# Mutating a nanobody against a winged helix-turn-helix regulator

Our target is a winged helix-turn-helix transcriptional regulator from Methanocorpusculaceae.

Target sequence: MHPAHPSRKSGQNNQRVSALPNLITAYLQENPGAQLYKIVEAVSASRGAVTYQLRTMTAKGVIKVHEETGCRRYYLHSFEYAKDTAVLQIFLENETKSDIIDNLQKTPGLSRKELAARIGIPENTLYRHIAALSDAGILKRKRDGHRWLYTIAEKTETELQ

Starting nanobody, numbered sequentially along the chain: QVQLQESGGGLVQAGESLRLSCAASGGTFSFYNMGWFRQAPGKEREFVASISRSGSTRYAMDFVKGRFTISRDNSKNTLYLQMNSLKPEDTAVYYCAAYIGSRGLNNPEQYYYWGQGTQVTVSS

The predicted pose of the binder on its target:
């Protein structure tokens, strides 16, 4: 069905609402890691409408969500966290994550057990931080027998150096 | 490569002040915790002051006692050390240093990048 009123305001309202995923995509392209309130402000839609779209787009794999210290940040699914200095800055504010990155910068190829020992925290606490860094593309791993050895990803090394 | 270059050293009289600067290039300055260390001839490098990436500061308790102030300006990629009421025992080469980790800000073994140093000489 064509819009019943092609020259009137109904087309603009439908375009804004029906184009919400495109507006969110465009905003996140230029503003990776944006929080909900910034997205709501930028796309000039209700908080409820934006929240619903973000949930739908996440379920479809169009965007992804990272949560740190109670703060949810949104990214296009194709976004590589290691390219964005602002996002890496956020991860570095976490003491455990910054200590993981520091130890691997000094000594590439440490296991989870070796990292835990060097940092002085339990392995089960460490694994969540390693998982978050790996999901963000900051770390990579290589199998060594029955254990994984971690290194800093090449793109992150470029940002640190 | 991250590179650090100190400046502002020189010869001063006891009681005078100096301001050291450390210009950073390469990498992203705001990622780094920064520190000042000093080394007199034949002595081990000793901690002077540090400032975290978030701006938290620490000072060597014994000899600085409110005489030195560390600061950073991320917009200029520069670390500073204001040294007031200088004494002959402050004579040393002063180094700035940087690392990513959150623990051991007073430990020189933690720091990954180092400047070449600037000489401070305080005459009586």
């Amino acid at each position: 069905m064509h819009p019943a009123h092609p020259s009137r305001k109904s087309g603009q309202n439908n375009q804004r609402v029906s184009a919400l995923p495109n507006l969110i995509t465009a905003y996140l392209q230029e503003n990776p890691g944006a929080q909900l309130y910034k997205i709501v402000e930028a796309v000039s839609a209700s908080r409820g409408a934006v929240t619903y779209q973000l949930r739908t787009m996440t379920a479809k794999g169009v965007i992804k969500v990272h949560e740190e210290t109670g703060c949810r940040r949104y990214y296009l699914h194709s976004f590589e966290y290691a390219k964005d200095t602002a996002v890496l800055q956020i991860f570095l504010e976490n003491e455990t994550k910054s200590d993981i990155i520091d130890n691997l910068q000094k000594t590439p190829g440490l296991s989870r057990k070796e990292l835990a020992a060097r940092i002085g925290i339990p392995e089960n606490t460490l694994y969540r931080h390693i998982a978050a860094l790996s999901d963000a593309g900051i770390l990579k791993r290589k199998r060594d027998g029955h254990r994984w050895l971690y290194t800093i990803a090449e793109k992150t090394e470029t940002e640190l150096q | 490569q991250v590179q650090l270059q100190e400046s502002g050293g020189g010869l001063v009289q006891a009681g005078e002040s100096l301001r050291l600067s450390c210009a950073a290039s390469g990498g992203t300055f705001s990622f780094y915790n920064m520190g000042w260390f000093r080394q007199a001839p034949g002595k081990e490098r000793e901690f002077v002051a540090s400032i975290s990436r978030s701006g938290s500061t620490r000072y060597a308790m014994d000899f600085v006692k409110g005489r030195f102030t560390i600061s950073r300006d991320n917009s200029k990629n520069t670390l500073y050390l204001q040294m007031n009421s200088l004494k002959p025992e402050d004579t040393a080469v002063y180094y700035c240093a940087a690392y990513i980790g959150s623990r051991g800000l007073n430990n020189p073994e933690q720091y990954y990048y180092w400047g070449q140093g600037t000489q401070v000489t305080v005459s009586s």

Every structure and every effect on binding here comes from computation rather than experiment.

1. The modeled complex suggests that Phe31Met, in CDR1, loosens binding compared with the starting design, our template until something beats it. The phenylalanine lies against the target's helical Thr85, Leu88, Gln89, Leu92, Glu159 and Leu160. Methionine keeps only Thr85, Leu88 and Leu92, and the binder's Ser30 loses its backbone hydrogen bond to Gln89. A flexible chain probably covers this patch less well than a broad ring.

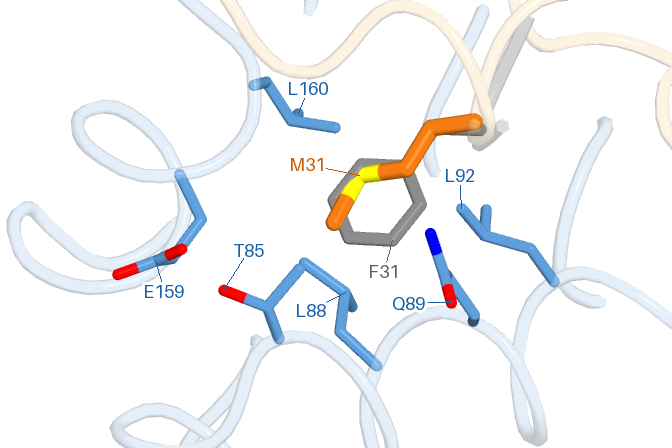
Phe31Met, with the old side chain gray, the new one orange, and target Thr85, Leu88, Gln89, Leu92, Glu159 and Leu160 blue. The close-ups each come from a single predicted structure, whose polar contacts are dashed; the description keeps to bonds found in a majority of the models.

2. In terms of predicted binding, Tyr112His in CDR3 is neither a gain nor a loss, so the template stays. Tyrosine rests against target Lys106, and histidine meets Gln105 as well, to no evident benefit.

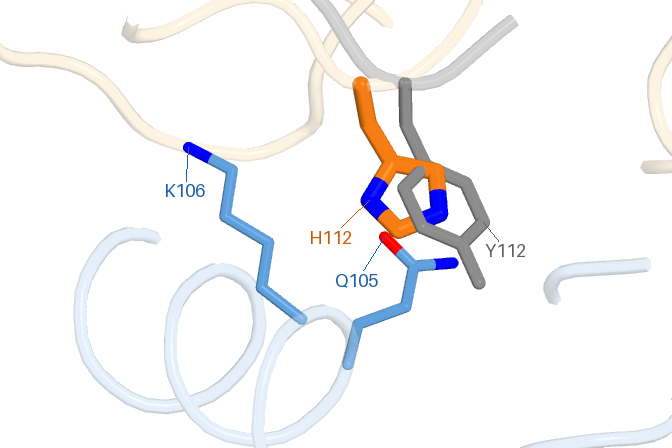
Tyr112His beside target Gln105 and Lys106.

3. What Arg103Phe in CDR3 does to modeled binding is reduce it. Arginine forms a salt bridge with target Asp99, which phenylalanine only grazes. The likely cost is taking a positive charge away from an acidic partner.

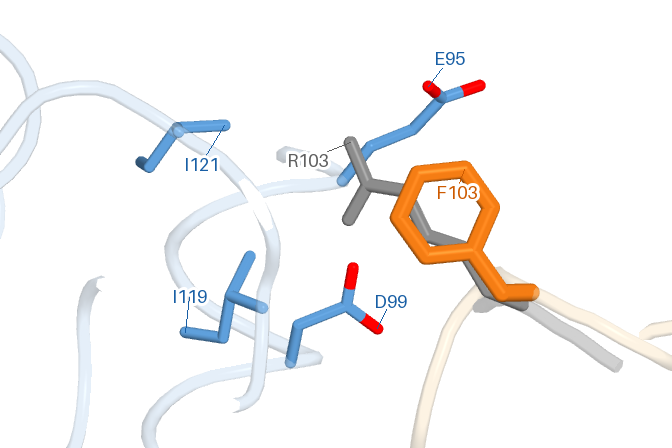
Arg103Phe with target Glu95, Asp99, Ile119 and Ile121.

4. Of the template and the Tyr32Pro variant, the better predicted binder is the template, by far. This CDR1 tyrosine hydrogen-bonds to the backbone of target Leu160, whereas the variant cannot be placed reliably on the target. Proline lacks the hydroxyl and may also distort the loop.

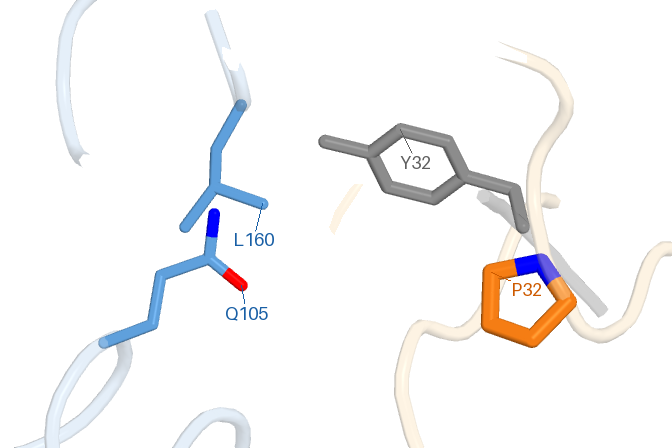
Tyr32Pro overlaid on the template's pose, with target Gln105 and Leu160.

5. It would seem that Tyr112Asp leaves computed affinity about where it was, and we keep the template. Contact with target Lys106 goes, and the new negative charge sits near target Asp102. Meanwhile, the binder's Arg103 gains a backbone hydrogen bond to target Asp99 and contact with Ile119, which may compensate.

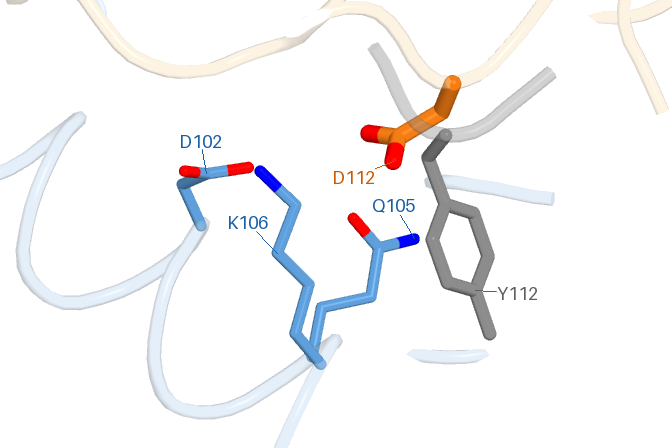
Tyr112Asp near target Asp102, Gln105 and Lys106.

6. The modeled complex suggests that Ile100Val in CDR3 tightens binding, and this becomes our template. Isoleucine touches target Ser98, Ile101 and Asp102, while valine, a carbon smaller, keeps Ile101 and Asp102. Perhaps it sits more comfortably against the helix, though the contacts alone don't explain the gain.

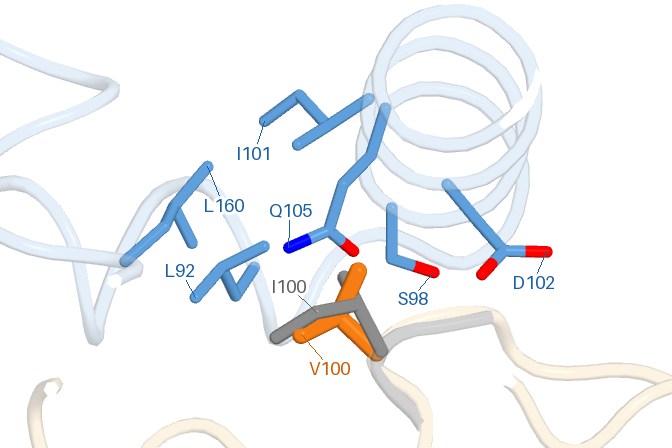
Ile100Val among target residues including Ser98, Ile101 and Asp102.

7. For predicted binding, Thr28Ser in CDR1 is a setback from the new template. Threonine hydrogen-bonds to the backbone of target Glu159 through both its own backbone and its side chain. Serine merely brushes target Thr85 and Glu159. Since the hydroxyl survives, we can infer that threonine's methyl group helps hold it in position.

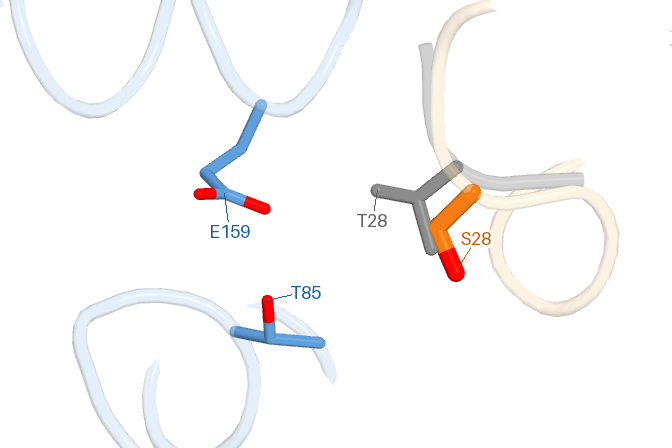
Thr28Ser beside target Thr85 and Glu159.

8. What Tyr112Trp is expected to do to binding is weaken it. In this template, tyrosine lies against target Gln105 and Lys106, and tryptophan retains only Lys106. The larger ring may be harder to accommodate.

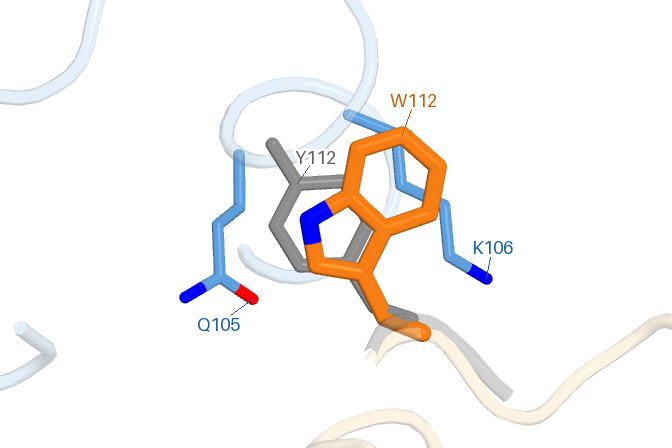
Tyr112Trp with target Gln105 and Lys106.

9. Between the template and the Ser102Arg variant, the prediction strongly favors the template. This CDR3 serine nestles against target Glu95, hydrogen-bonds to Ser98, and bonds through its backbone to Asp99. With arginine, no trustworthy binding arrangement emerges. Acidic neighbors might seem inviting, but there is probably too little room for so long a side chain.

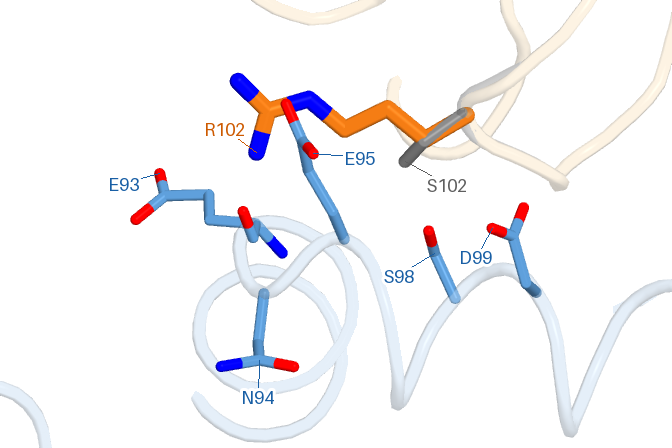
Ser102Arg overlaid on the template's pose, near target Glu95, Ser98 and Asp99.

10. Tyr99Met in CDR3 appears to leave predicted affinity much as it was, so we don't carry it forward. Tyrosine only skims target Asp102 and Lys106, and methionine skims Asp102, so little direct contact is at stake.

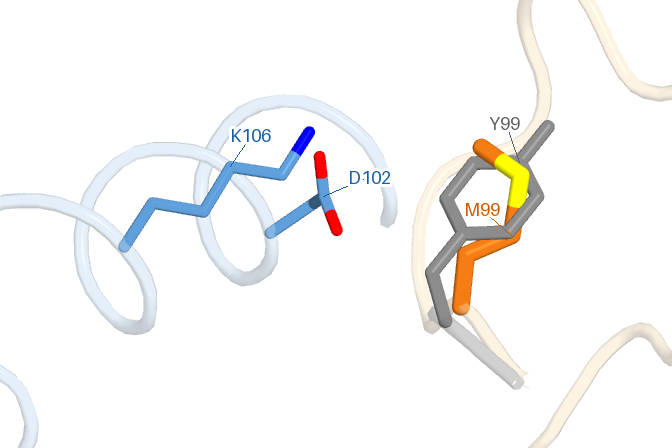
Tyr99Met with target Asp102 and Lys106.

11. The model suggests that Glu109Gln in CDR3 does not appreciably change binding, and the template stands. Glutamate has only a glancing contact with target Lys106, and glutamine has no persistent partner. Those opposite charges evidently contribute little.

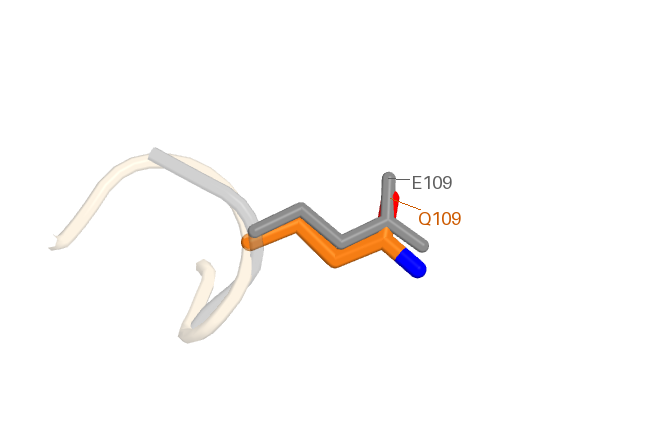
Glu109Gln, with no target residue close enough to be drawn.

12. In terms of computed binding, Val100Arg is a large step backward. Arginine gives up valine's contacts with target Ile101 and Asp102 to lean on and hydrogen-bond with Gln105. CDR1 also rearranges: the binder's Thr28 takes over from Gly27 in bonding to target Gln161 and loses its side-chain bond to Glu159, which Phe31 no longer touches. New hydrogen bonds apparently cannot replace a compact hydrophobic fit.

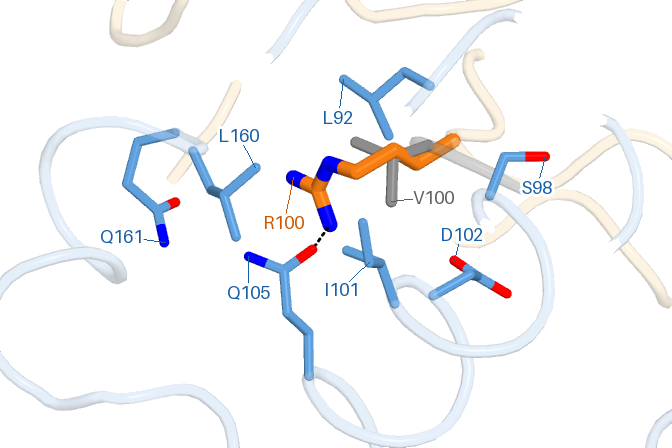
Val100Arg among target residues including Ile101, Asp102, Gln105 and Gln161.

13. What Tyr99Phe does to predicted binding is improve it, and the mutation joins Val100 in the template. With or without its hydroxyl, the ring hardly reaches target Asp102 and Lys106. The change shows up at the binder's Ser102, which trades its hydrogen bond to target Ser98 for bonds to Asp99 and the backbone of Glu95. The benefit may therefore be indirect, through the shape of the loop, in a way methionine doesn't reproduce.

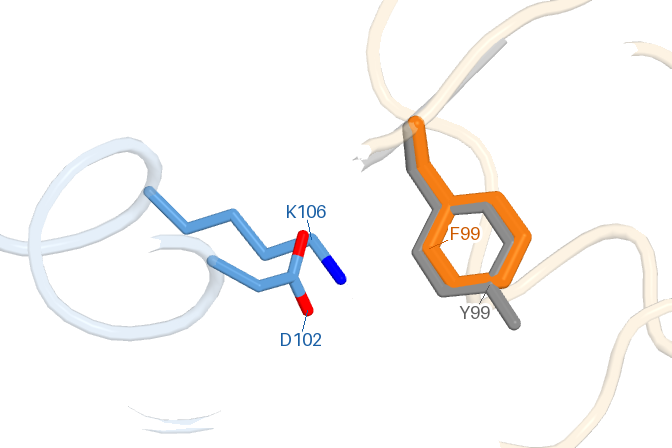
Tyr99Phe with target Asp102 and Lys106.

14. Of this template and the Phe31Leu variant, the better modeled binder is the template. Leucine holds target Thr85, Leu88, Gln89 and Leu92 but lets go of Glu159 and Leu160, as methionine does. The binder's Tyr32 picks up contact with Leu160, and its Ser102 reverts to the earlier bonding pattern. Hydrophobicity without the ring's reach seems insufficient.

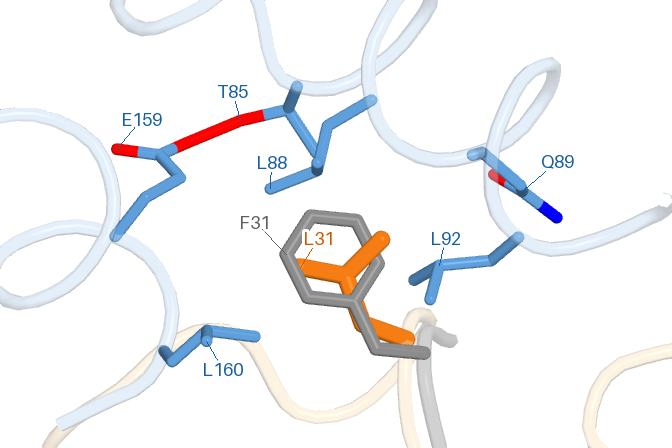
Phe31Leu with target Thr85, Leu88, Gln89, Leu92, Glu159 and Leu160.

15. It would seem that Thr28Ser, now on the template carrying Phe99, leaves predicted affinity lower. The hydrogen bonds to the backbone of target Glu159 again fade to a light touch, and the binder's Tyr32 loses a hydrogen bond to target Gln105. That strengthens the case for threonine's methyl group.

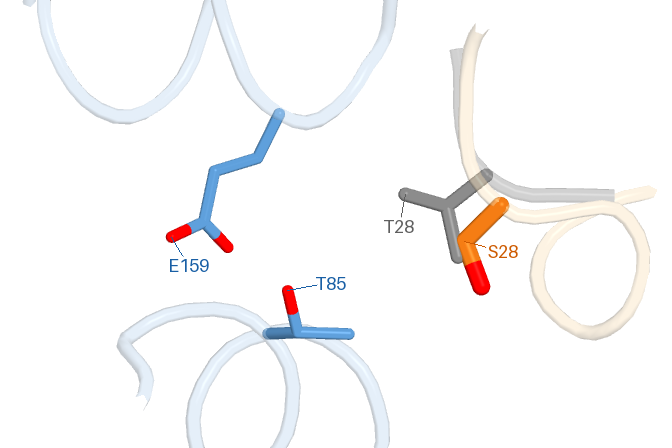
Thr28Ser near target Thr85 and Glu159.

16. The modeled complex suggests that Tyr113Thr in CDR3 greatly loosens binding. Tyrosine only brushes target Gln105, Leu160 and Gln161, and threonine makes no lasting contact. Despite some new hydrogen bonds elsewhere, the losses spread: the binder's Val2 leaves target Gln161, its Thr28 loses the backbone-to-backbone bond with Glu159, and its Tyr32 loses the bond to Gln105. The ring may brace the residues that do the gripping.

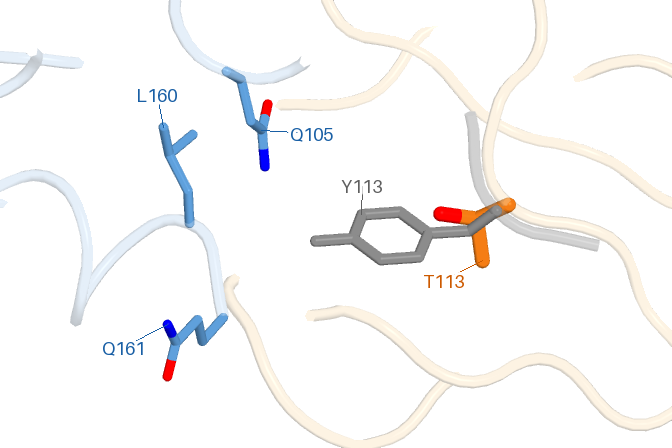
Tyr113Thr with target Gln105, Leu160 and Gln161.

17. As far as predicted binding goes, Phe31Tyr is a loss. The added hydroxyl hydrogen-bonds to target Glu159 and the backbone of Thr85, but contact with Leu160 disappears, as does the bond from the binder's Ser102 to the backbone of target Glu95. Every replacement tried for Phe31 loses Leu160, which hints that this nonpolar contact matters.

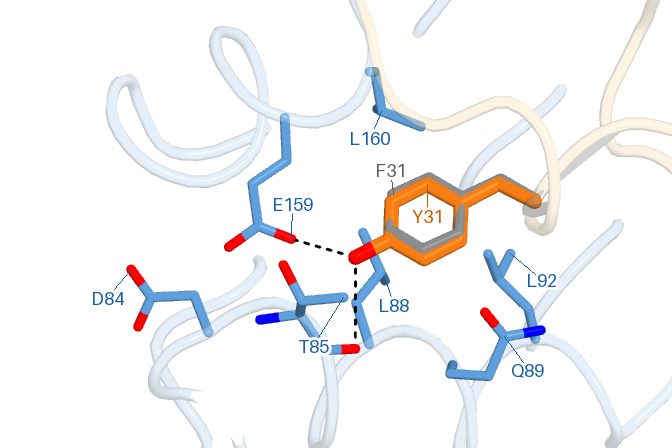
Phe31Tyr among target residues including Thr85, Glu159 and Leu160.

18. What Tyr112Leu does to computed binding is strengthen it, and we adopt it. Tyrosine touches target Gln105 and Lys106 and hydrogen-bonds to the Gln105 backbone, whereas leucine simply rests against Gln105. The binder's Tyr113 gains a hydrogen bond to target Gln161, while its Ser102 loses the bond to the Glu95 backbone. Leucine may let its neighbor settle better. Smaller size alone seems not to be enough, since histidine and aspartate bring no gain on the starting template.

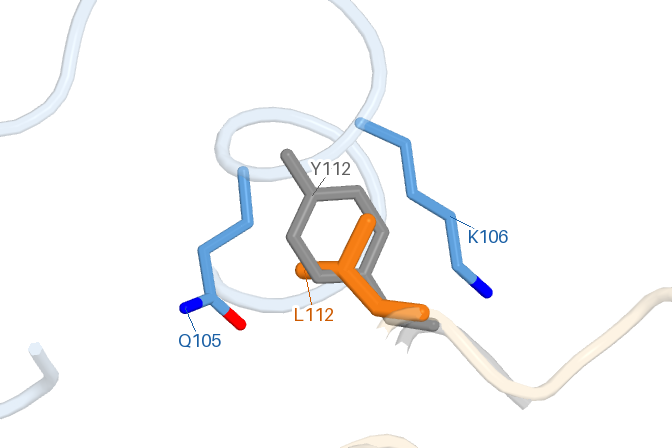
Tyr112Leu beside target Gln105 and Lys106.

The best design overall carries Tyr99Phe/Ile100Val/Tyr112Leu. It is predicted to bind far better than the start, and its interface is modeled with confidence.

Final sequence: QVQLQESGGGLVQAGESLRLSCAASGGTFSFYNMGWFRQAPGKEREFVASISRSGSTRYAMDFVKGRFTISRDNSKNTLYLQMNSLKPEDTAVYYCAAFVGSRGLNNPEQYLYWGQGTQVTVSS

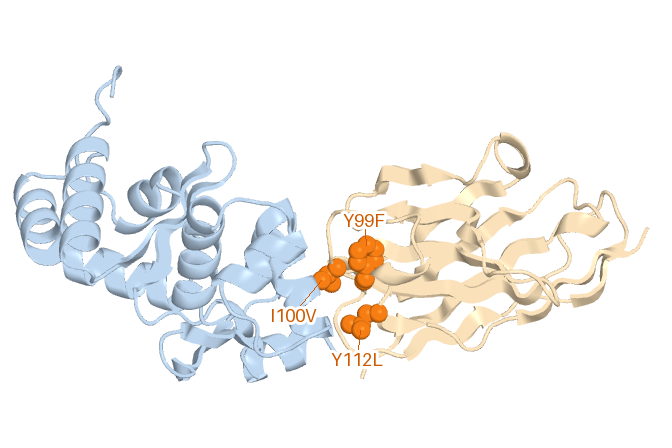
The whole final complex, with the target pale blue, the binder pale orange, and the Tyr99Phe/Ile100Val/Tyr112Leu side chains as orange spheres.

So what does this target want from a binder? In CDR1, the predictions favor phenylalanine at 31, spanning target Leu88, Leu92 and Leu160, with Thr28 and Tyr32 hydrogen-bonding to the backbone of target Glu159 and Leu160. In CDR3, they favor a compact valine at 100 against target Ile101, a small polar serine at 102 beside target Glu95 and Asp99, and leucine at 112 against target Gln105. The binder's Phe99 and Tyr113 seem to offer aromatic support, and arginine is preferred to phenylalanine at 103, although its salt bridge is not among the final contacts.

The predictions argue against arginine at binder positions 100 and 102, proline at 32, tryptophan at 112, and trimming Thr28 or Tyr113. They also warn against trading a well-fitted nonpolar contact for extra hydrogen bonds, or assuming that a residue with little direct contact is free to change.